# Swapping side chains on a nanobody against a Cro/C1-type domain

The target is a Cro/C1-type HTH DNA-binding domain-containing protein from Eubacteriales.

Target sequence: MKAYEVIKKYIDDNGIKYSHVADSIGMPRELLRRSLEGTRALKADEFIKICTVLSLDLDKFDQEQEKASA

Starting nanobody, numbered sequentially along the chain: QVQLVESGGGLVQAGGSLRLSCAASGRTSNIKITGWFRQAPGKERDIVAAISSDRPSTYYADSVKGRFTISRDNAKNTVYLQMNSLKPEDTAVYYCNAVYREEGSPRFIDSWGQGTQVTVSS

Structure prediction before any mutation:
């Protein structure tokens, strides 16, 4: 799963507003929306700041192909 | 404010190893995440690995999993990137980044180091 998809799912599942996330990191709201919808590449520095705002564990973005359990 | 200084870059043959260091100074207690990024000529800066300051939580880009290890030494305010099995495509300027809460603000901001060159010859 791509990083922006994990972020979008978390935001949507928790009822968080895109505007809150964007404002917390000083990012234009439209750019965040487009990145989370996949029409703009999310920049790597934006990714790290978004994870910080959302308090996401970094291991949620671990793209290991092997599962931790059976 | 947080200042970051990278070191440990250099020239190495394919299959070799390097260890990068990112020493932080200033208001280091506010740091939440420290990451390593890299930028090859003509490419966008991309994430390599990241580590949480207070939890055993790490992230690795797929291209470096199993080869690179990020770690931290809180007593030295330093984050390391151990790079093993280096490939020519790992050639880039490597940057350290720290994300922290801006003092006196609800916002999060970041600081960058100046970068250290890593060159992997075939």
């Amino acid at each position: 799963m791509k990083a922006y998809e994990v972020i979008k799912k978390y935001i949507d599942d928790n009822g968080i507003k895109y505007s809150h996330v964007a404002d917390s990191i000083g990012m234009p709201r439209e750019l965040l929306r487009r990145s989370l919808e996949g029409t703009r590449a999310l920049k790597a520095d934006e990714f790290i700041k978004i994870c910080t705002v959302l308090s996401l564990d970094l291991d949620k973005f671990d793209q290991e192909q092997e599962k931790a359990s059976a | 404010q947080v200042q970051l200084v990278e070191s440990g870059g250099g020239l190495v043959q394919a299959g070799g190893s390097l260890r990068l260091s990112c020493a932080a100074s200033g208001r280091t207690s506010n740091i939440k995440i420290t990451g390593w990024f890299r930028q090859a000529p003509g490419k966008e800066r991309d994430i390599v690995a990241a580590i949480s300051s207070d939890r055993p939580s790490t992230y690795y880009a797929d291209s470096v999993k199993g080869r690179f290890t990020i770690s931290r030494d809180n007593a030295k305010n330093t984050v390391y990137l151990q790079m093993n099995s280096l490939k020519p495509e790992d050639t880039a300027v490597y940057y350290c980044n720290a994300v922290y809460r801006e003092e006196g603000s609800p916002r999060f901001i970041d600081s960058w180091g100046q970068g250290t060159q890593v060159t992997v010859s075939s």

All structures and binding outcomes here are computational predictions, and none has been measured.

## Mutant 1: S52V+Y59N

The starting nanobody is the first parent. In its CDR2, S52 grazes target L58, while Y59 rests against target F47, L58 and F61.

Predicted binding is reduced, and the mutant has no reliable pose. Asparagine may cover that hydrophobic patch poorly, though S52V could also contribute.

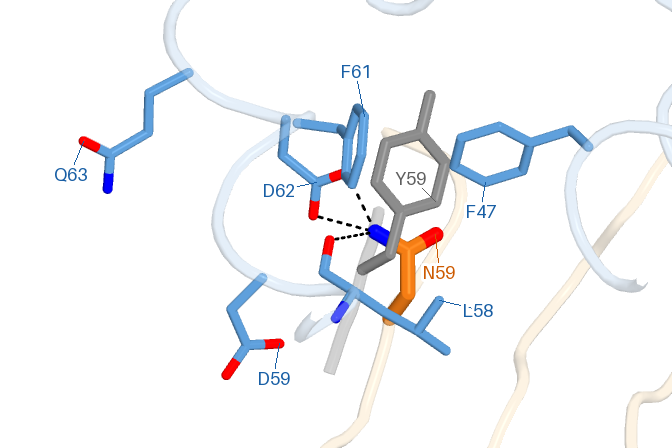
Y59N near target F47, L58 and F61, with the old side chain gray, the new one orange and target residues blue. In every panel, a dashed line is a polar contact in that particular model; the text counts only contacts that most of the models share.

## Mutant 2: S57G+D110K

Binder S57 hydrogen-bonds to the backbone of target L58. In CDR3, D110 forms a salt bridge with target K49 but also lies near the negatively charged target D45.

The pair is predicted to weaken binding sharply, leaving the pose uncertain. Lysine could repel K49, and glycine could loosen CDR2.

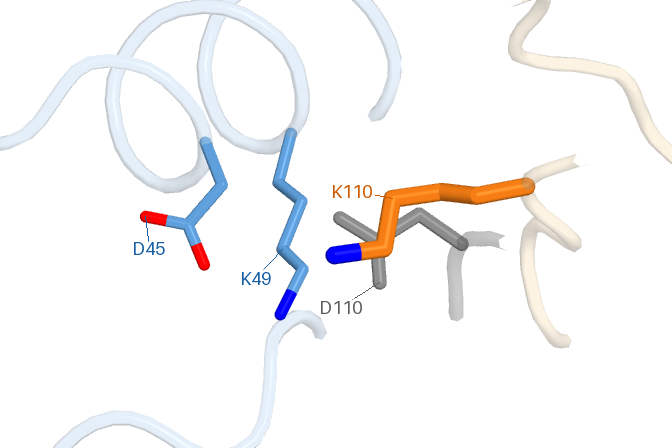
D110K beside target D45 and K49.

## Mutant 3: T58Y

Binder T58 makes only glancing contact with target L58 and D59.

Predicted binding is essentially unchanged, so the parent stays. Tyrosine skims the same residues, apparently finding little use for its ring.

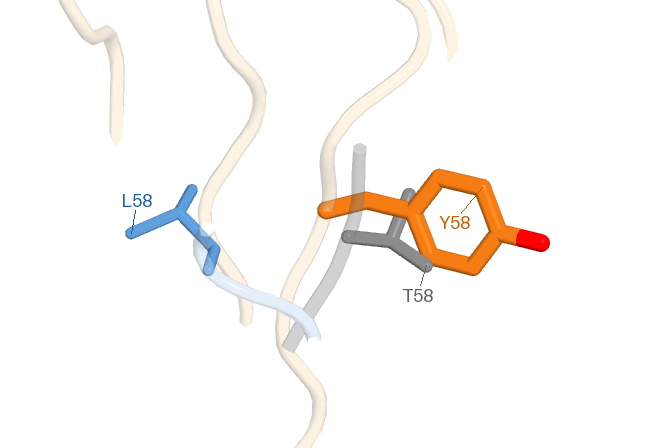
T58Y next to target L58.

## Mutant 4: V99N

V99, in the binder's CDR3, sits against target I48, K49 and T52.

This swap is predicted to strengthen binding greatly, and the mutant becomes the parent. Of those neighbors, N99 keeps only T52. Elsewhere, binder I33 reaches target C51, and binder R55 hydrogen-bonds to the backbone of target S55. The nanobody may be settling into a better position, although the contacts at 99 do not explain the gain.

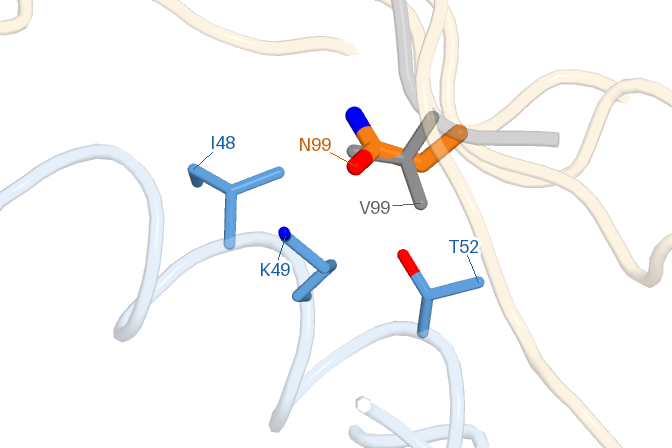
V99N with target I48, K49 and T52.

## Mutant 5: I51F+Y59F

Binder I51 just brushes target L58, and Y59 now leans on target F47 and F61.

Predicted binding holds steady, and neither swap is kept. F51 stays peripheral, while F59 covers target F47, L58 and F61, suggesting that the tyrosine hydroxyl is dispensable. Binder F37, S52 and S57 gain packing, perhaps offset by the loss of binder R55's salt bridge to target D57.

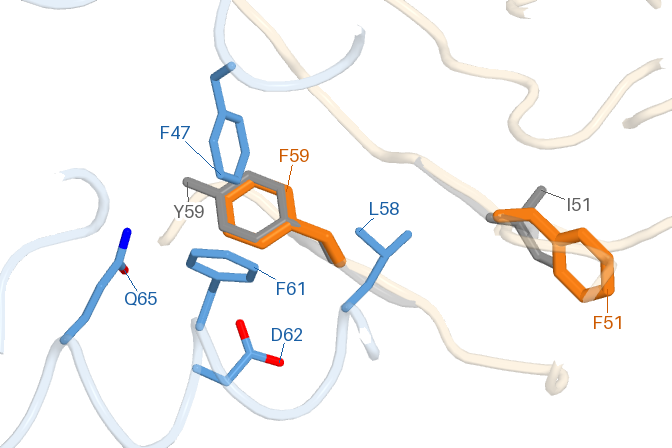
Y59F and I51F with target F47, L58 and F61.

## Mutant 6: T58P+Y59D

In this parent, binder T58 has a backbone hydrogen bond with target D59, and Y59 contacts target F47 and F61.

Predicted binding falls steeply, with no dependable pose. Proline may distort the strand, and aspartate puts a charge beside hydrophobic side chains on an already acidic stretch of the target. Either could be responsible.

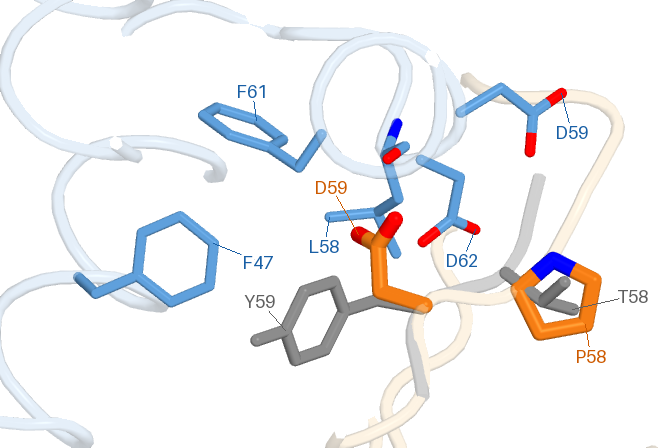
Y59D and T58P overlaid on the parent's pose, near target F47, D59 and F61.

## Mutant 7: S57L+Y59F

Binder S57 supplies a hydrogen bond to the target's L58 backbone, while Y59 lies against target F47 and F61.

Together, the swaps are predicted to weaken binding severely, and no convincing pose emerges. Since Y59F was tolerated in mutant 5, suspicion falls on leucine, which is bulkier than serine and has no side-chain group for hydrogen bonding.

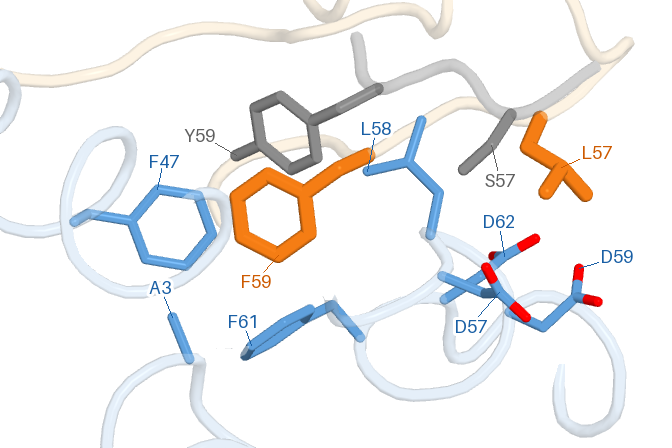
Y59F and S57L near target F47, D57, L58 and F61.

## Mutant 8: S52Y+T58Y

Binder S52 hardly reaches target L58, and T58 has its backbone hydrogen bond with target D59.

Predicted binding is improved, making this the new parent. Y52 lies against target S55, L56 and L58 and hydrogen-bonds to the backbone of target C51 and L56. Binder K32 also gains a hydrogen bond to the target's T52 backbone, and binder F37 meets target I48.

Y58 remains at the margin and was neutral alone on an earlier parent, so S52Y probably drives the gain. Tyrosine seems well matched to this helix end, offering a ring for packing and a hydroxyl for exposed backbone groups.

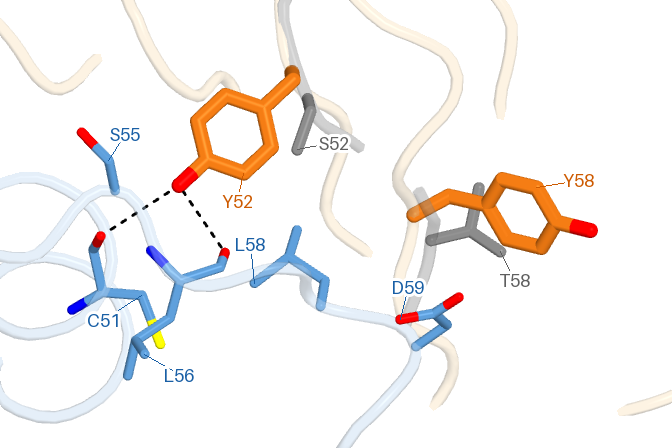
S52Y and T58Y with target C51, S55, L56, L58 and D59.

## Mutant 9: F108Y

Binder F108 forms a backbone-to-backbone hydrogen bond with target S24 and nestles against target T52 and V53.

There is no appreciable change in predicted binding, so phenylalanine stays. Y108 preserves these contacts, and its hydroxyl appears to add nothing.

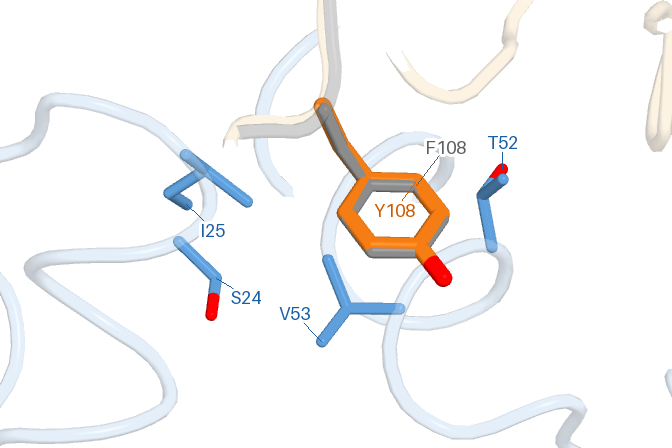
F108Y among target S24, I25, T52 and V53.

## Mutant 10: I33V+R55K

In CDR1, binder I33 touches target I48, C51, T52 and L58. Binder R55 pairs with target D57 in a salt bridge and hydrogen-bonds to the target's S55 backbone.

Predicted binding is greatly reduced, and the mutant cannot be placed reliably. Both swaps look conservative, but valine may leave a hydrophobic gap, and lysine lacks arginine's broad hydrogen-bonding head. Their effects cannot be separated here.

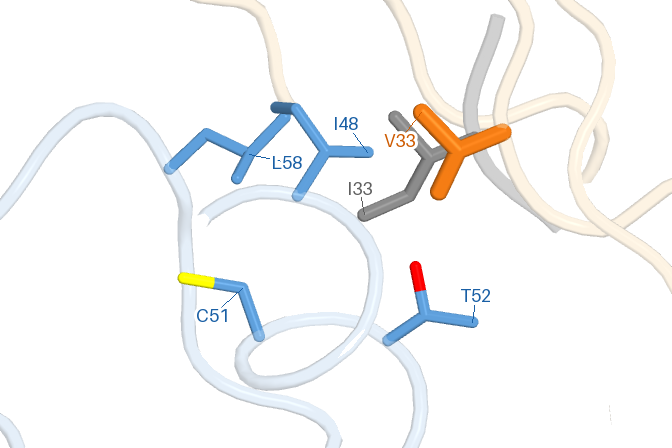
I33V facing target I48, C51, T52 and L58.

## Mutant 11: S57D

Binder S57 still holds its hydrogen bond to the backbone of target L58.

Predicted binding stays about level, and the swap is not carried forward. The aspartate packs against target D57 and L58 and hydrogen-bonds to the backbone of target L58 and D59. Repulsion from target D57 and D59 may cancel the benefit.

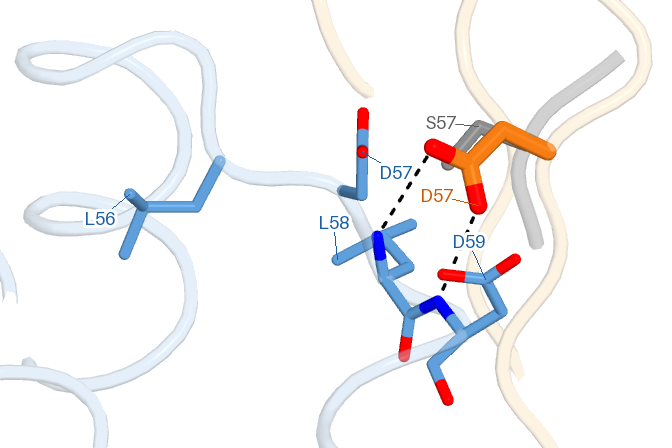
S57D alongside target D57, L58 and D59.

## Mutant 12: Y59P+F108Y

Binder Y59 covers target F47, L58 and F61, while F108 contacts target S24, T52 and V53.

The result is a large drop in predicted binding and an unresolved pose. F108Y alone was neutral on this parent, which points to Y59P. Proline probably disturbs the strand and covers less of the hydrophobic patch.

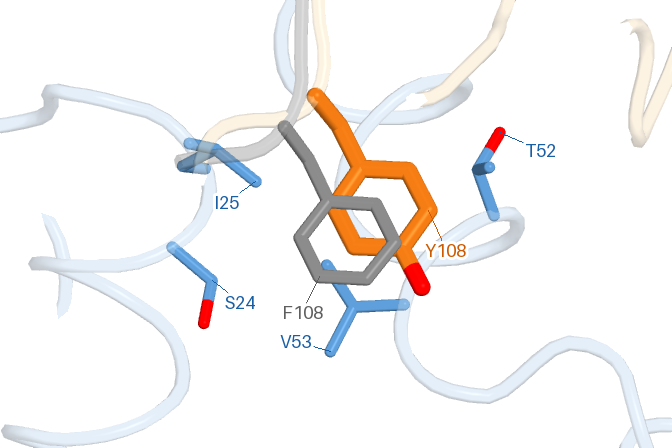
F108Y near target S24, T52 and V53.

## Mutant 13: A50I

Binder A50 lies just within reach of target I48 and L58.

The swap is predicted to weaken binding substantially. I50 does pack against both, and binder R55 and N99 add contacts. However, binder F37 loses target D45, and binder I47 loses target A44 and I48. The larger side chain may act as a wedge, lifting the framework off the target helix.

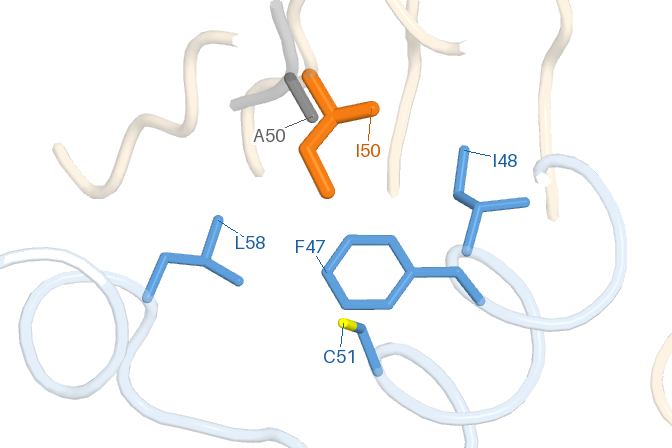
A50I facing target F47, I48, C51 and L58.

## Mutant 14: I51L

Binder I51 has only a faint contact with target L58.

Predicted binding is effectively the same, and the parent is retained. Leucine is equally peripheral. Binder R107 picks up target G26 while binder F37 loses target I48, apparently an even trade.

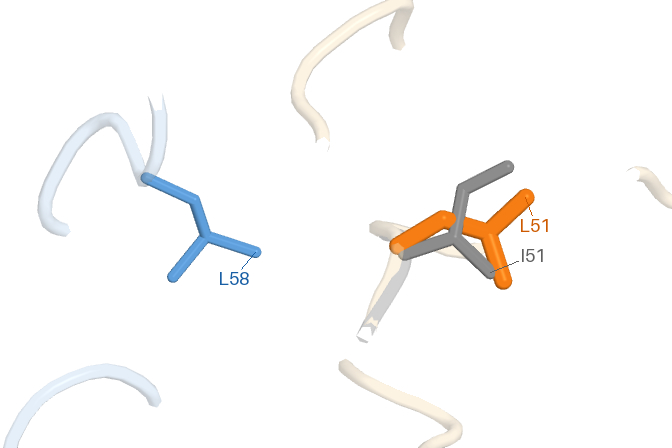
I51L near target L58.

## Mutant 15: R107P

In CDR3, binder R107 skims the target from D23 through G26.

Predicted binding is much reduced. P107 packs against target S24, I25 and G26, so the contacts do not account for the loss. Proline might strain the loop, or arginine's charge might have been useful near target D23.

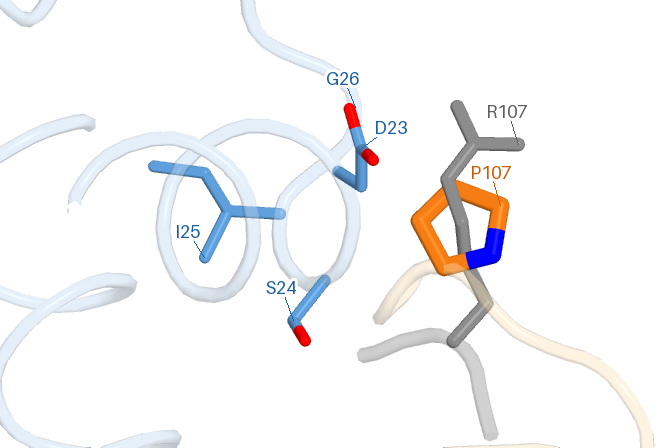
R107P beside target D23, S24, I25 and G26.

## Mutant 16: Y59I+D110S

Binder Y59 sits against target F47, L58 and F61. D110 makes its salt bridge to target K49, close to the like charge of target D45.

This pair is predicted to strengthen binding, and both swaps are kept. I59 retains target L58 and F61, S110 only grazes target K49, and binder I47 loses target A44. Isoleucine may preserve enough hydrophobic cover while serine relieves repulsion from D45, but neither swap was tried alone.

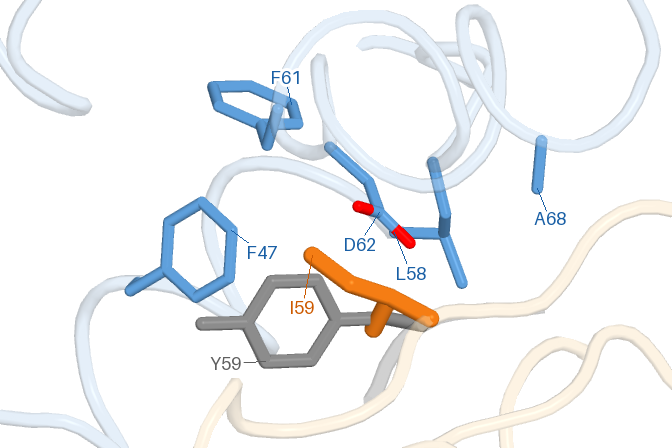
Y59I with target F47, L58 and F61.

## What this target wants

The best design is mutant 16, carrying S52Y+T58Y+Y59I+V99N+D110S. It has a confidently modelled interface and much stronger predicted binding than the starting nanobody.

Final sequence: QVQLVESGGGLVQAGGSLRLSCAASGRTSNIKITGWFRQAPGKERDIVAAIYSDRPSYIYADSVKGRFTISRDNAKNTVYLQMNSLKPEDTAVYYCNANYREEGSPRFISSWGQGTQVTVSS

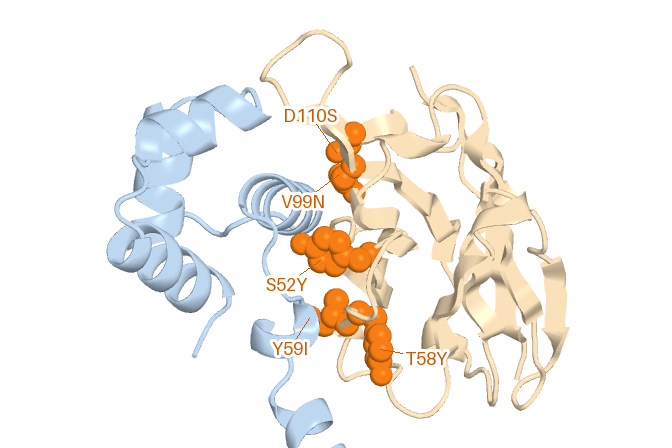
The final complex, with the target pale blue, the binder pale orange and side chains that differ from the start as orange spheres.

The predictions favor hydrophobic cover along the target's A44–V53 helix and over its L58 and F61. Binder I33, F37, I47, I59, F108 and W112 provide it. Position 59 accepts tyrosine, phenylalanine or isoleucine in the right combinations, and 108 accepts either phenylalanine or tyrosine.

They also favor polar groups that meet the target's backbone: binder Y52 at target C51 and L56, K32 at T52, R55 at S55, and serine or aspartate at binder 57 against target L58. Salt bridges join binder R55 to target D57 and binder K65 to target D62. Asparagine at binder 99 gives the clearest single gain, while neutral serine at 110 suggests that the bridge to target K49 is expendable. Binder 51 and 58 are peripheral and tolerate larger rings.

On the binder, the predictions argue against extra bulk at 50 and proline at 107. Evidence from paired swaps also cautions against proline at 58 or 59, asparagine or aspartate at 59, glycine or leucine at 57, lysine at 110, and trimming I33 and R55 together.